# Mutating a nanobody against an ABM domain-containing protein

The target is an ABM domain-containing protein: MTDNNLDDELCVWTYWVRLDREDEFRRLLAQHWPTLRRLGFVLDEEPMVLRSVEDPPVYVEIFTWASEGMRPAHNHPDVIPIWEGLKALVEVRDEGRSVPGMSFPFYRRIQLQEN

The starting nanobody, numbered sequentially along its chain: QVQLQESGGGLVQSGGSLRLSCAASRNILRFYEMGWYRQAPGNQRELVASISFLGDINYVDSVKGRFTISRDIAENTVYLQMNSLNPEDTAVYYCKGELWEGGTEVDYWGKGTQVTVSS

Folding the sequences together gives this model.
Amino acid sequence: MTDNNLDDELCVWTYWVRLDREDEFRRLLAQHWPTLRRLGFVLDEEPMVLRSVEDPPVYVEIFTWASEGMRPAHNHPDVIPIWEGLKALVEVRDEGRSVPGMSFPFYRRIQLQEN
Amino acid sequence: QVQLQESGGGLVQSGGSLRLSCAASRNILRFYEMGWYRQAPGNQRELVASISFLGDINYVDSVKGRFTISRDIAENTVYLQMNSLNPEDTAVYYCKGELWEGGTEVDYWGKGTQVTVSS
């Protein structure tokens, strides 16, 4: 396991969840990171999972891929059904988006100077 | 700074086949979607085929059954296999990658590759 103290890449998965499908979404999302962790595809740092304060619901799942975890996840029989299920529970809210109801941006962790 | 480089275009007779490649300078799994667009002279650029981060594929109706988009994740390359070409497919074909970067949606385009189908 690589020791990453600074500048780690975090992926920020965002889900625009269908109104009234949140219970099903939460149950499926609860399987997502633990499955990836069991397979060794993500770092052993528990994810941050957030829901928007206001409706319509937006969920955010923040975690870090293991160095070589992202590629095998895309072919794994335990992962693919979870992703297909999550995709079925989201909706498009921005006509300009090419990936309906989800996004997967990456951010780098940075350290700010102390005063 | 992503670079996309198309190759595989050329001149082909009607009924022929070509395979286009788009090599990316970055891991293609960072893109929400990658795709092929085409532009014939005097027309607007139009979507031909796309593949999402999760592997969802879309085609414009005029190419369904004739064109196949695919990707090689290990080689950071997206392909367009074009079969049963007809003169109406003549255009410059562009590779596009769409990603969310630094809080902004960013589109990257290749320079294009010419496909010419003779009757």
């Amino acid at each position: 396991m690589t020791d990453n103290n600074l500048d780690d890449e975090l992926c920020v998965w965002t889900y625009w969840v269908r109104l009234d499908r949140e219970d099903e979404f939460r149950r499926l999302l609860a399987q997502h990171w633990p499955t990836l962790r069991r397979l060794g595809f993500v770092l052993d740092e528990e994810p941050m999972v957030l829901r928007s304060v206001e409706d319509p619901p937006v969920y955010v799942e923040i975690f870090t891929w293991a160095s070589e975890g992202m590629r095998p996840a895309h072919n794994h029989p335990d992962v693919i059904p979870i992703w297909e299920g999550l995709k079925a529970l989201v909706e498009v809210r921005d006509e300009g988006r090419s990936v309906p109801g989800m996004s997967f941006p990456f951010y780098r962790r940075i350290q700010l100077q102390e005063n | 700074q992503v670079q996309l480089q198309e190759s595989g275009g050329g001149l082909v007779q009607s009924g022929g086949s070509l395979r286009l490649s788009c090599a990316a300078s970055r891991n293609i799994l960072r893109f929400y979607e990658m795709g092929w667009y085409r532009q014939a002279p005097g027309n607007q650029r139009e979507l031909v085929a796309s593949i999402s981060f999760l592997g969802d594929i879309n085609y414009v109706d005029s190419v369904k059954g004739r064109f196949t988009i695919s990707r090689d994740i290990a080689e950071n390359t997206v392909y367009l296999q074009m079969n049963s070409l007809n003169p109406e497919d003549t255009a410059v074909y562009y590779c596009k990658g769409e990603l969310w970067e630094g809080g902004t949606e960013v589109d990257y385009w290749g320079k294009g590759t010419q496909v010419t189908v003779s009757s």

All structures and effects on binding described here are computed predictions, not laboratory measurements.

## Round 1: L29T/R30Q

The predicted effect of L29T/R30Q on binding, judged against the starting design as the reference, is a reduction. In the binder's CDR1 loop, Leu29 rests against target Met70, Arg71 and His74, while Arg30 forms a salt bridge with target Glu9 and touches Phe106. The mutations remove hydrophobic surface and a charge, but the variant cannot be placed reliably, so the cause is uncertain.

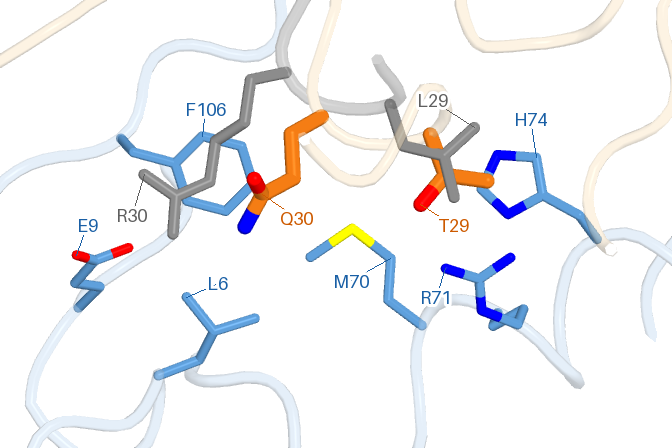
L29T/R30Q near target Glu9, Met70 and His74, with old side chains gray, new ones orange and target residues blue. The close-ups each come from a single predicted structure, whose polar contacts are dashed; the text follows the consensus of the predictions, so the two can differ.

## Round 2: R30K

Next comes R30K. Predicted outcome: essentially no change in affinity. Lysine keeps the contacts with target Glu9 and Phe106 and also reaches Leu6, suggesting that one long, positive side chain can replace another here. The reference keeps Arg30.

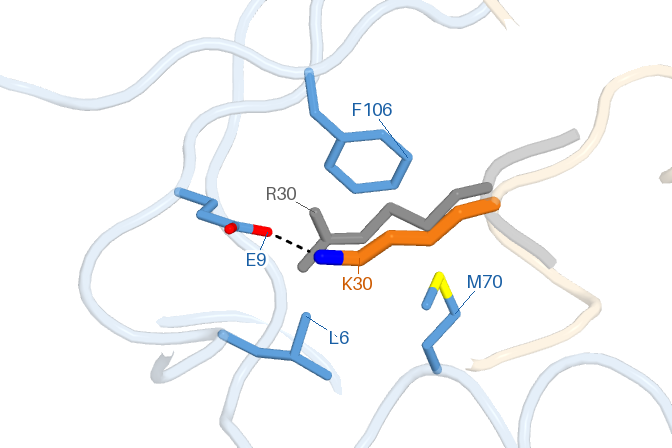
R30K beside target Leu6, Glu9 and Phe106.

## Round 3: Y32T/E33A

Y32T/E33A is worth a look, because it improves predicted binding. In CDR1, Thr32 touches target Val99 and Phe104 just as tyrosine does, while Ala33 gives up glutamate's hydrogen bond to target Ser98. These contacts do not explain the gain, though smaller side chains may ease crowding. Both mutations enter the reference.

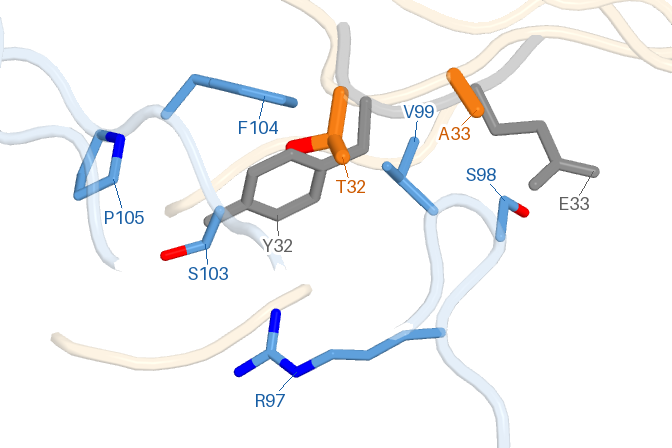
Y32T/E33A with target Ser98, Val99 and Phe104.

## Round 4: L29V/L54T

Against the reference, the modelled effect of L29V/L54T is weaker binding. Leu54, in CDR2, sits in a largely hydrophobic pocket formed by target Trp13, Trp83, Lys87, Met102 and Phe104. Threonine trades that packing for a hydrogen bond to Lys87, and Val29 loses target Arg71. Neighboring contacts shift both ways, but the underfilled pocket is a plausible cost.

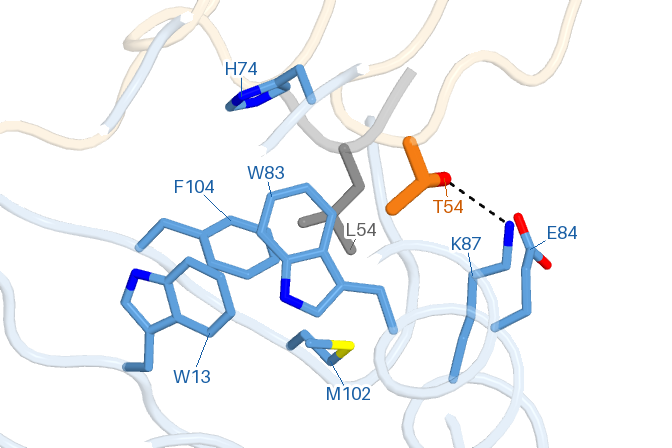
L54T among target Trp13, Trp83, Lys87 and Met102.

## Round 5: S52Q/F53Y/L54Y

This round tests S52Q/F53Y/L54Y in CDR2. Predicted outcome: loss of affinity. Gln52 gains a hydrogen bond to the backbone of target Ser98, but Tyr53 loses target Met70 and Tyr54 loses target Trp13. The added hydroxyls may suit these nonpolar surroundings poorly, although no mutation is tested alone.

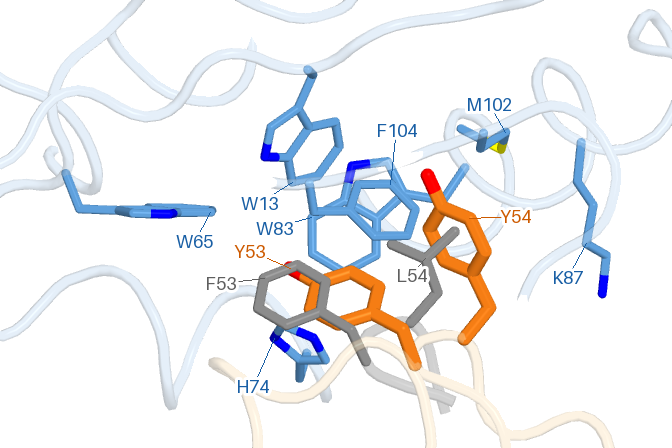
F53Y/L54Y with target Trp13, His74 and Trp83.

## Round 6: L29G/L54Y

L29G/L54Y deserves a look, because it severely impairs predicted binding. No dependable model of the complex emerges. Glycine removes the side chain that meets target Met70, Arg71 and His74 and may loosen CDR1, while tyrosine again brings a hydroxyl to the pocket position.

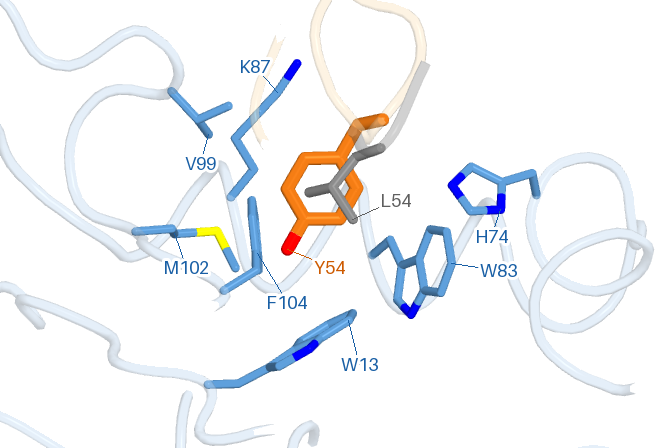
L54Y near target Trp83, Met102 and Phe104.

## Round 7: E105K

The computed effect of E105K on binding is neutral. Reversing this CDR3 charge breaks the salt bridge to target Arg97 and leaves Lys105 grazing target Gly96. Binder Trp100 meanwhile shifts from target Pro105 to Arg97. Either the bridge contributes little here or the shift compensates. Glu105 stays.

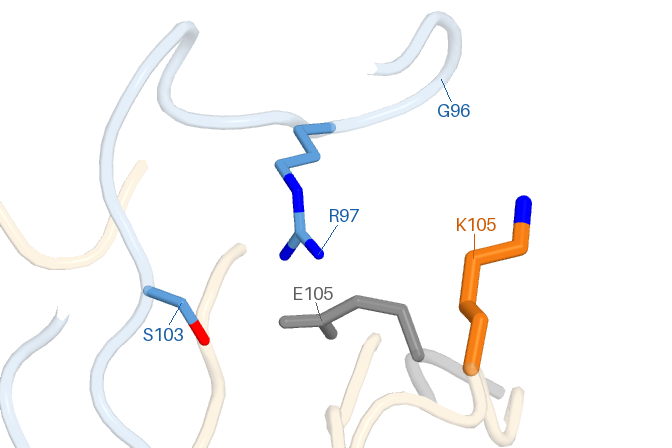
E105K beside target Gly96 and Arg97.

## Round 8: D56G

The mutation here is D56G. Predicted outcome: about the same affinity. Asp56, in CDR2, pairs with target Lys87 but also lies near the negatively charged target Glu84. Glycine removes attraction and repulsion together, and the two may roughly cancel. The reference keeps Asp56.

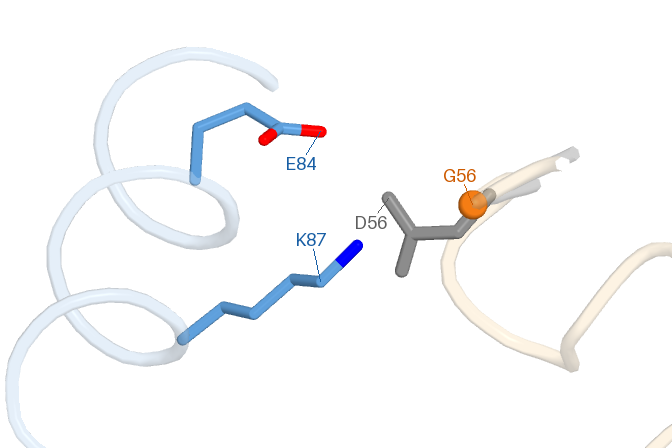
D56G with target Glu84 and Lys87.

## Round 9: L29I/R30W

L29I/R30W merits attention, because it is expected to impair binding. Arg30 touches target Phe106 in this reference, and tryptophan adds target Leu6, Glu9 and Met70. Ile29, like valine earlier, loses target Arg71. Branching near the backbone may fit position 29 poorly, and extra contacts do not guarantee a better design.

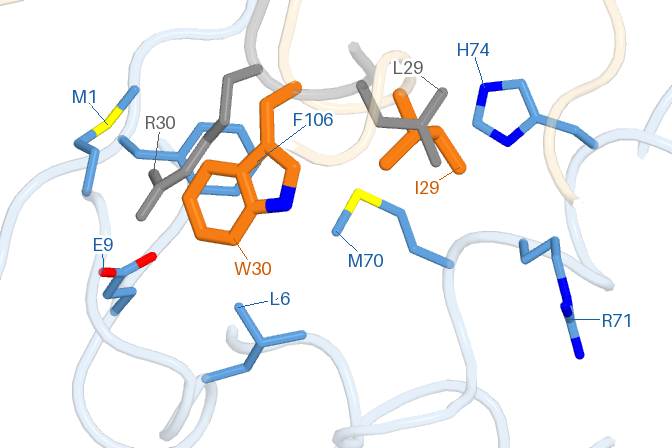
L29I/R30W near target Leu6, Met70, Arg71 and Phe106.

## Round 10: F53M/L54E

The predicted effect of F53M/L54E on binding is a large reduction. The variant's placement is uncertain, so any explanation rests on the old contacts. Methionine removes the ring lying against target Trp13, Met70, His74 and Phe104. Glutamate would bring a charge into the hydrophobic pocket, where shedding its water is probably costly.

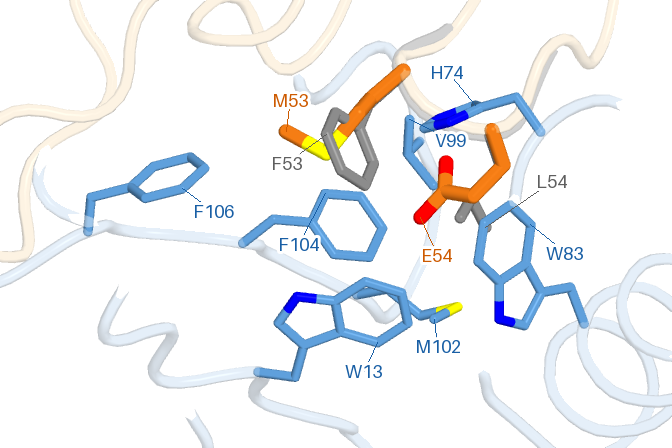
F53M/L54E overlaid on the earlier design's pose, with target Trp13, Trp83 and Phe104.

## Round 11: L29W/D56E

Now consider L29W/D56E. Predicted outcome: loss of affinity. Glu56 preserves the salt bridge to target Lys87 and no longer lies close to Glu84, whereas Trp29 keeps target Met70 and Arg71 but loses His74. Since position 56 tolerates even glycine, the bulky tryptophan is the likelier cause.

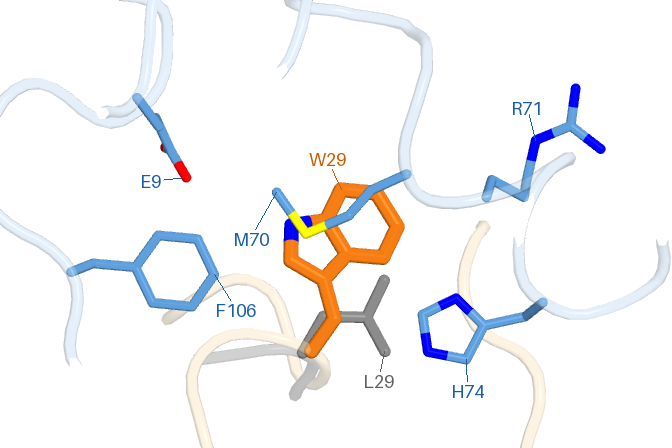
L29W beside target Met70, Arg71 and His74.

## Round 12: R30E/F53V/W100Y

R30E/F53V/W100Y is worth examining, because it hardly moves predicted binding. Glu30 still touches target Phe106 and Tyr100 still touches target Pro105, but Val53 retains only target Phe104. The contacts do not explain why so much lost packing is tolerated. None of these mutations is kept.

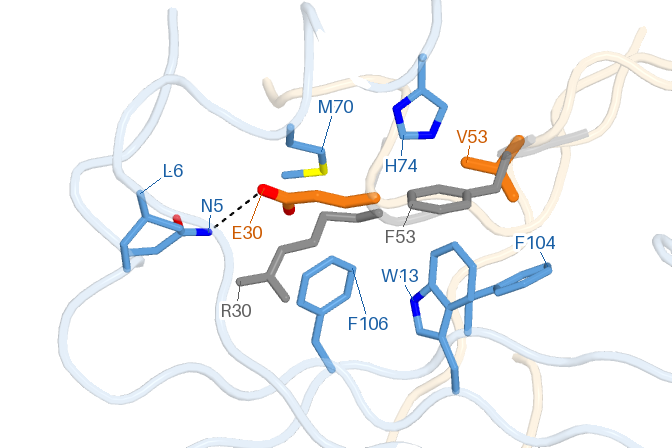
R30E/F53V with target Trp13, His74, Phe104 and Phe106.

## Round 13: W100D

The modelled effect of W100D on binding, judged against the reference, is an improvement. Asp100 holds on to target Pro105 and adds a salt bridge to target Arg97, which also gains a hydrogen bond from the backbone of binder Gly103. A small acid seems to complement this positive spot on the target loop better than a large ring. W100D is carried forward.

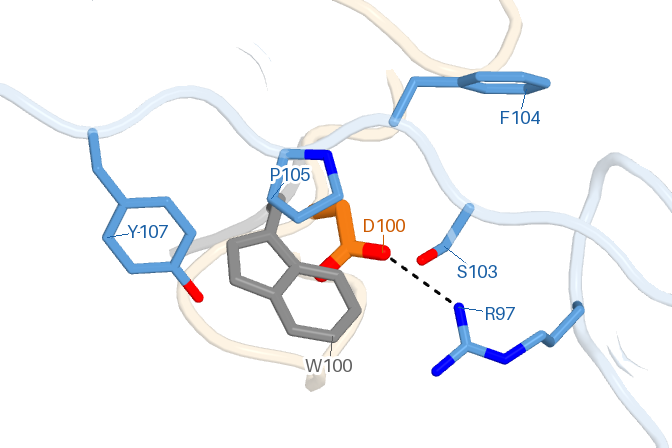
W100D near target Arg97, Ser103 and Pro105.

## Round 14: N27Y/L54F/E105T

N27Y/L54F/E105T changes all three CDRs. Predicted outcome: a large gain of affinity. Tyr27 settles against target Leu6 and Met70, where asparagine only skims the surface. Phe54 keeps leucine's pocket contacts and adds target Trp13 and Val99, plausibly filling the space without tyrosine's polar hydroxyl.

Thr105 still touches target Arg97 but gives up the salt bridge and its hydrogen bonds to target Ser98. The new rings probably drive the gain, though neither is isolated. All three mutations join the reference.

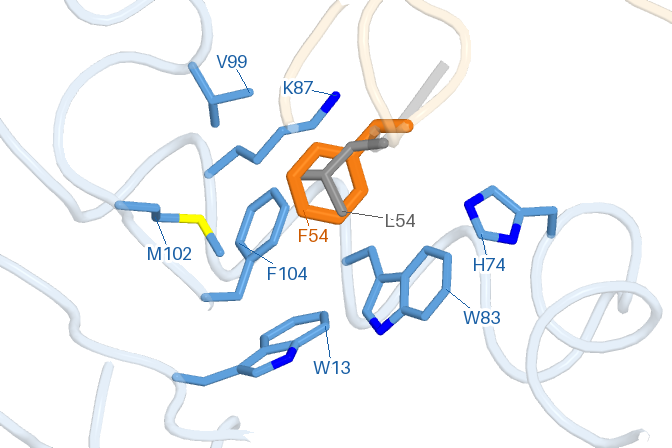
L54F among target Trp13, Trp83, Val99 and Phe104.

## Round 15: L29Y/R30K

L29Y/R30K is worth a look, because it weakens computed binding. Lys30 preserves the contacts with target Glu9 and Phe106, while Tyr29 loses target His74 and binder Tyr27 loses target Met70. R30K alone is neutral in round 2, so the ring at position 29 is the probable cause.

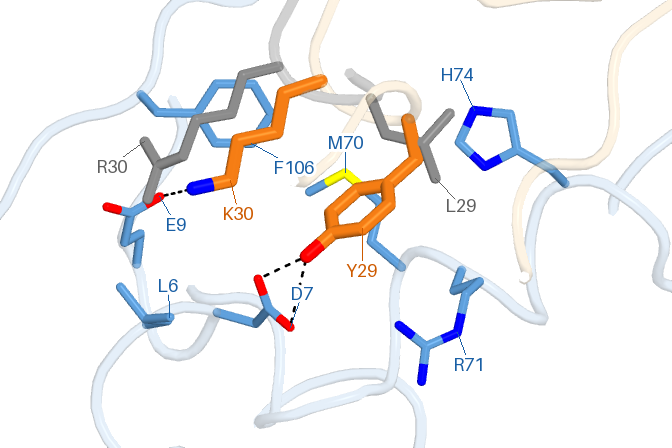
L29Y/R30K with target Glu9, Met70 and His74.

## Round 16: F53W/T105E

The predicted effect of F53W/T105E on binding is an improvement. Trp53 retains phenylalanine's contacts, including the backbone hydrogen bond to target His74, and its larger ring reaches target Trp65. The restored Glu105 recovers its salt bridge to target Arg97 and hydrogen bonds to Ser98, although binder Glu98 lets go of that serine. Fuller packing, the polar network or both may be responsible. This becomes the reference.

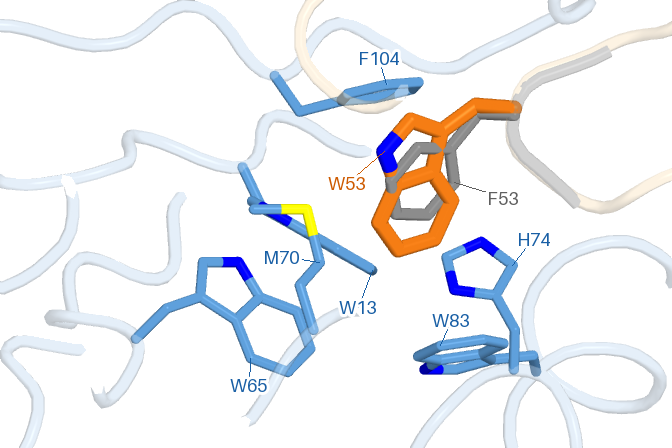
F53W among target Trp13, Trp65, His74 and Trp83.

## Round 17: R30G/W53F/F54L

This round tests R30G/W53F/F54L. Predicted outcome: a large loss of affinity. Gly30 forfeits salt bridges to target Asp3 and Glu9. Phe53 loses target Trp65 and Trp83, and Leu54 loses target Trp13 and Val99. This supports the value of large CDR2 rings, though their share cannot be separated from that of Arg30.

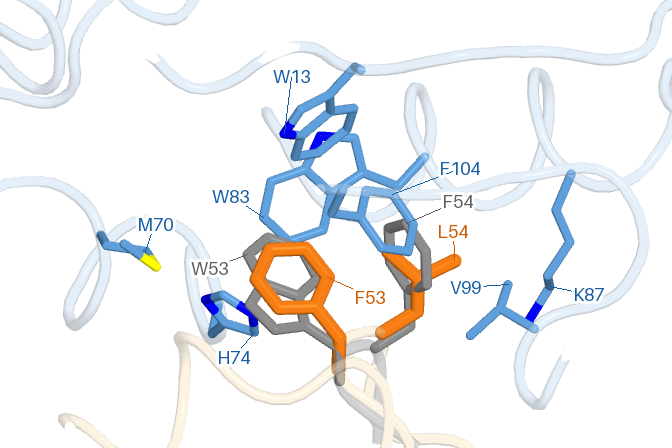
W53F/F54L with target Trp13, Trp83 and Val99.

## Round 18: R26F/Y27E/R30S

R26F/Y27E/R30S deserves attention, because it impairs predicted binding. Binder position 26 only brushes the target with either side chain. Glu27 loses tyrosine's packing against target Asp3 and Leu6, and Ser30 loses the bridges to target Asp3 and Glu9. A more negative CDR1 may suit this acidic stretch poorly, but round 12 tolerates Glu30, so lost packing may matter more. The reference stands.

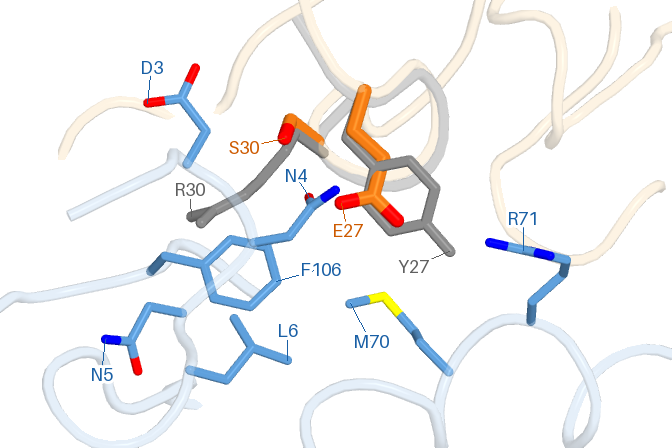
Y27E/R30S near target Asp3, Leu6 and Phe106.

## What this target wants from a binder

The best design comes from round 16. It carries N27Y/Y32T/E33A/F53W/L54F/W100D and is predicted to bind far better than the start.

Its sequence: QVQLQESGGGLVQSGGSLRLSCAASRYILRFTAMGWYRQAPGNQRELVASISWFGDINYVDSVKGRFTISRDIAENTVYLQMNSLNPEDTAVYYCKGELDEGGTEVDYWGKGTQVTVSS

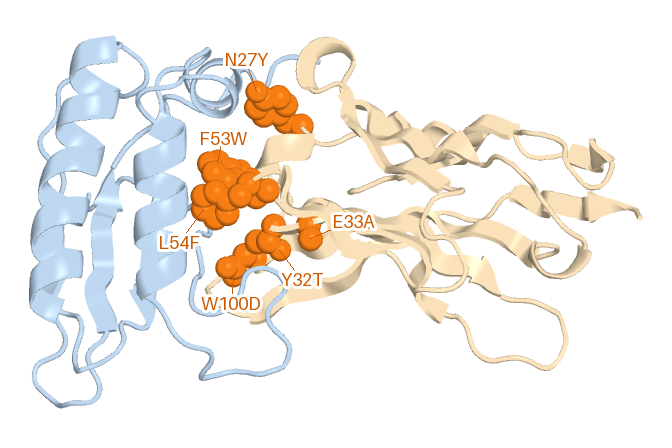
The whole final complex, with the target pale blue, the binder pale orange and side chains that differ from the start as orange spheres.

The predictions favor large hydrophobic rings in CDR2: Trp53 against target Trp13, Trp65 and His74, and Phe54 in the pocket lined by target Trp83, Met102 and Phe104. Every variant with threonine, tyrosine or glutamate at position 54 fares worse, always alongside other mutations.

In CDR1, they favor Tyr27 against target Leu6, the small Thr32 and Ala33 as a pair, and Leu29 against target Met70 and His74. Smaller, beta-branched and aromatic replacements for Leu29 all appear in poorer designs, though never alone. Position 30 seems to suit a side chain long enough to reach target Phe106, with arginine or lysine also pairing with target Glu9.

In CDR3, they favor acids facing target Arg97, with clearer support for Asp100 than for Glu105. The changes to avoid are chiefly polar groups at binder position 54, replacement of Leu29, and stripping side chains from the CDR1 contact surface.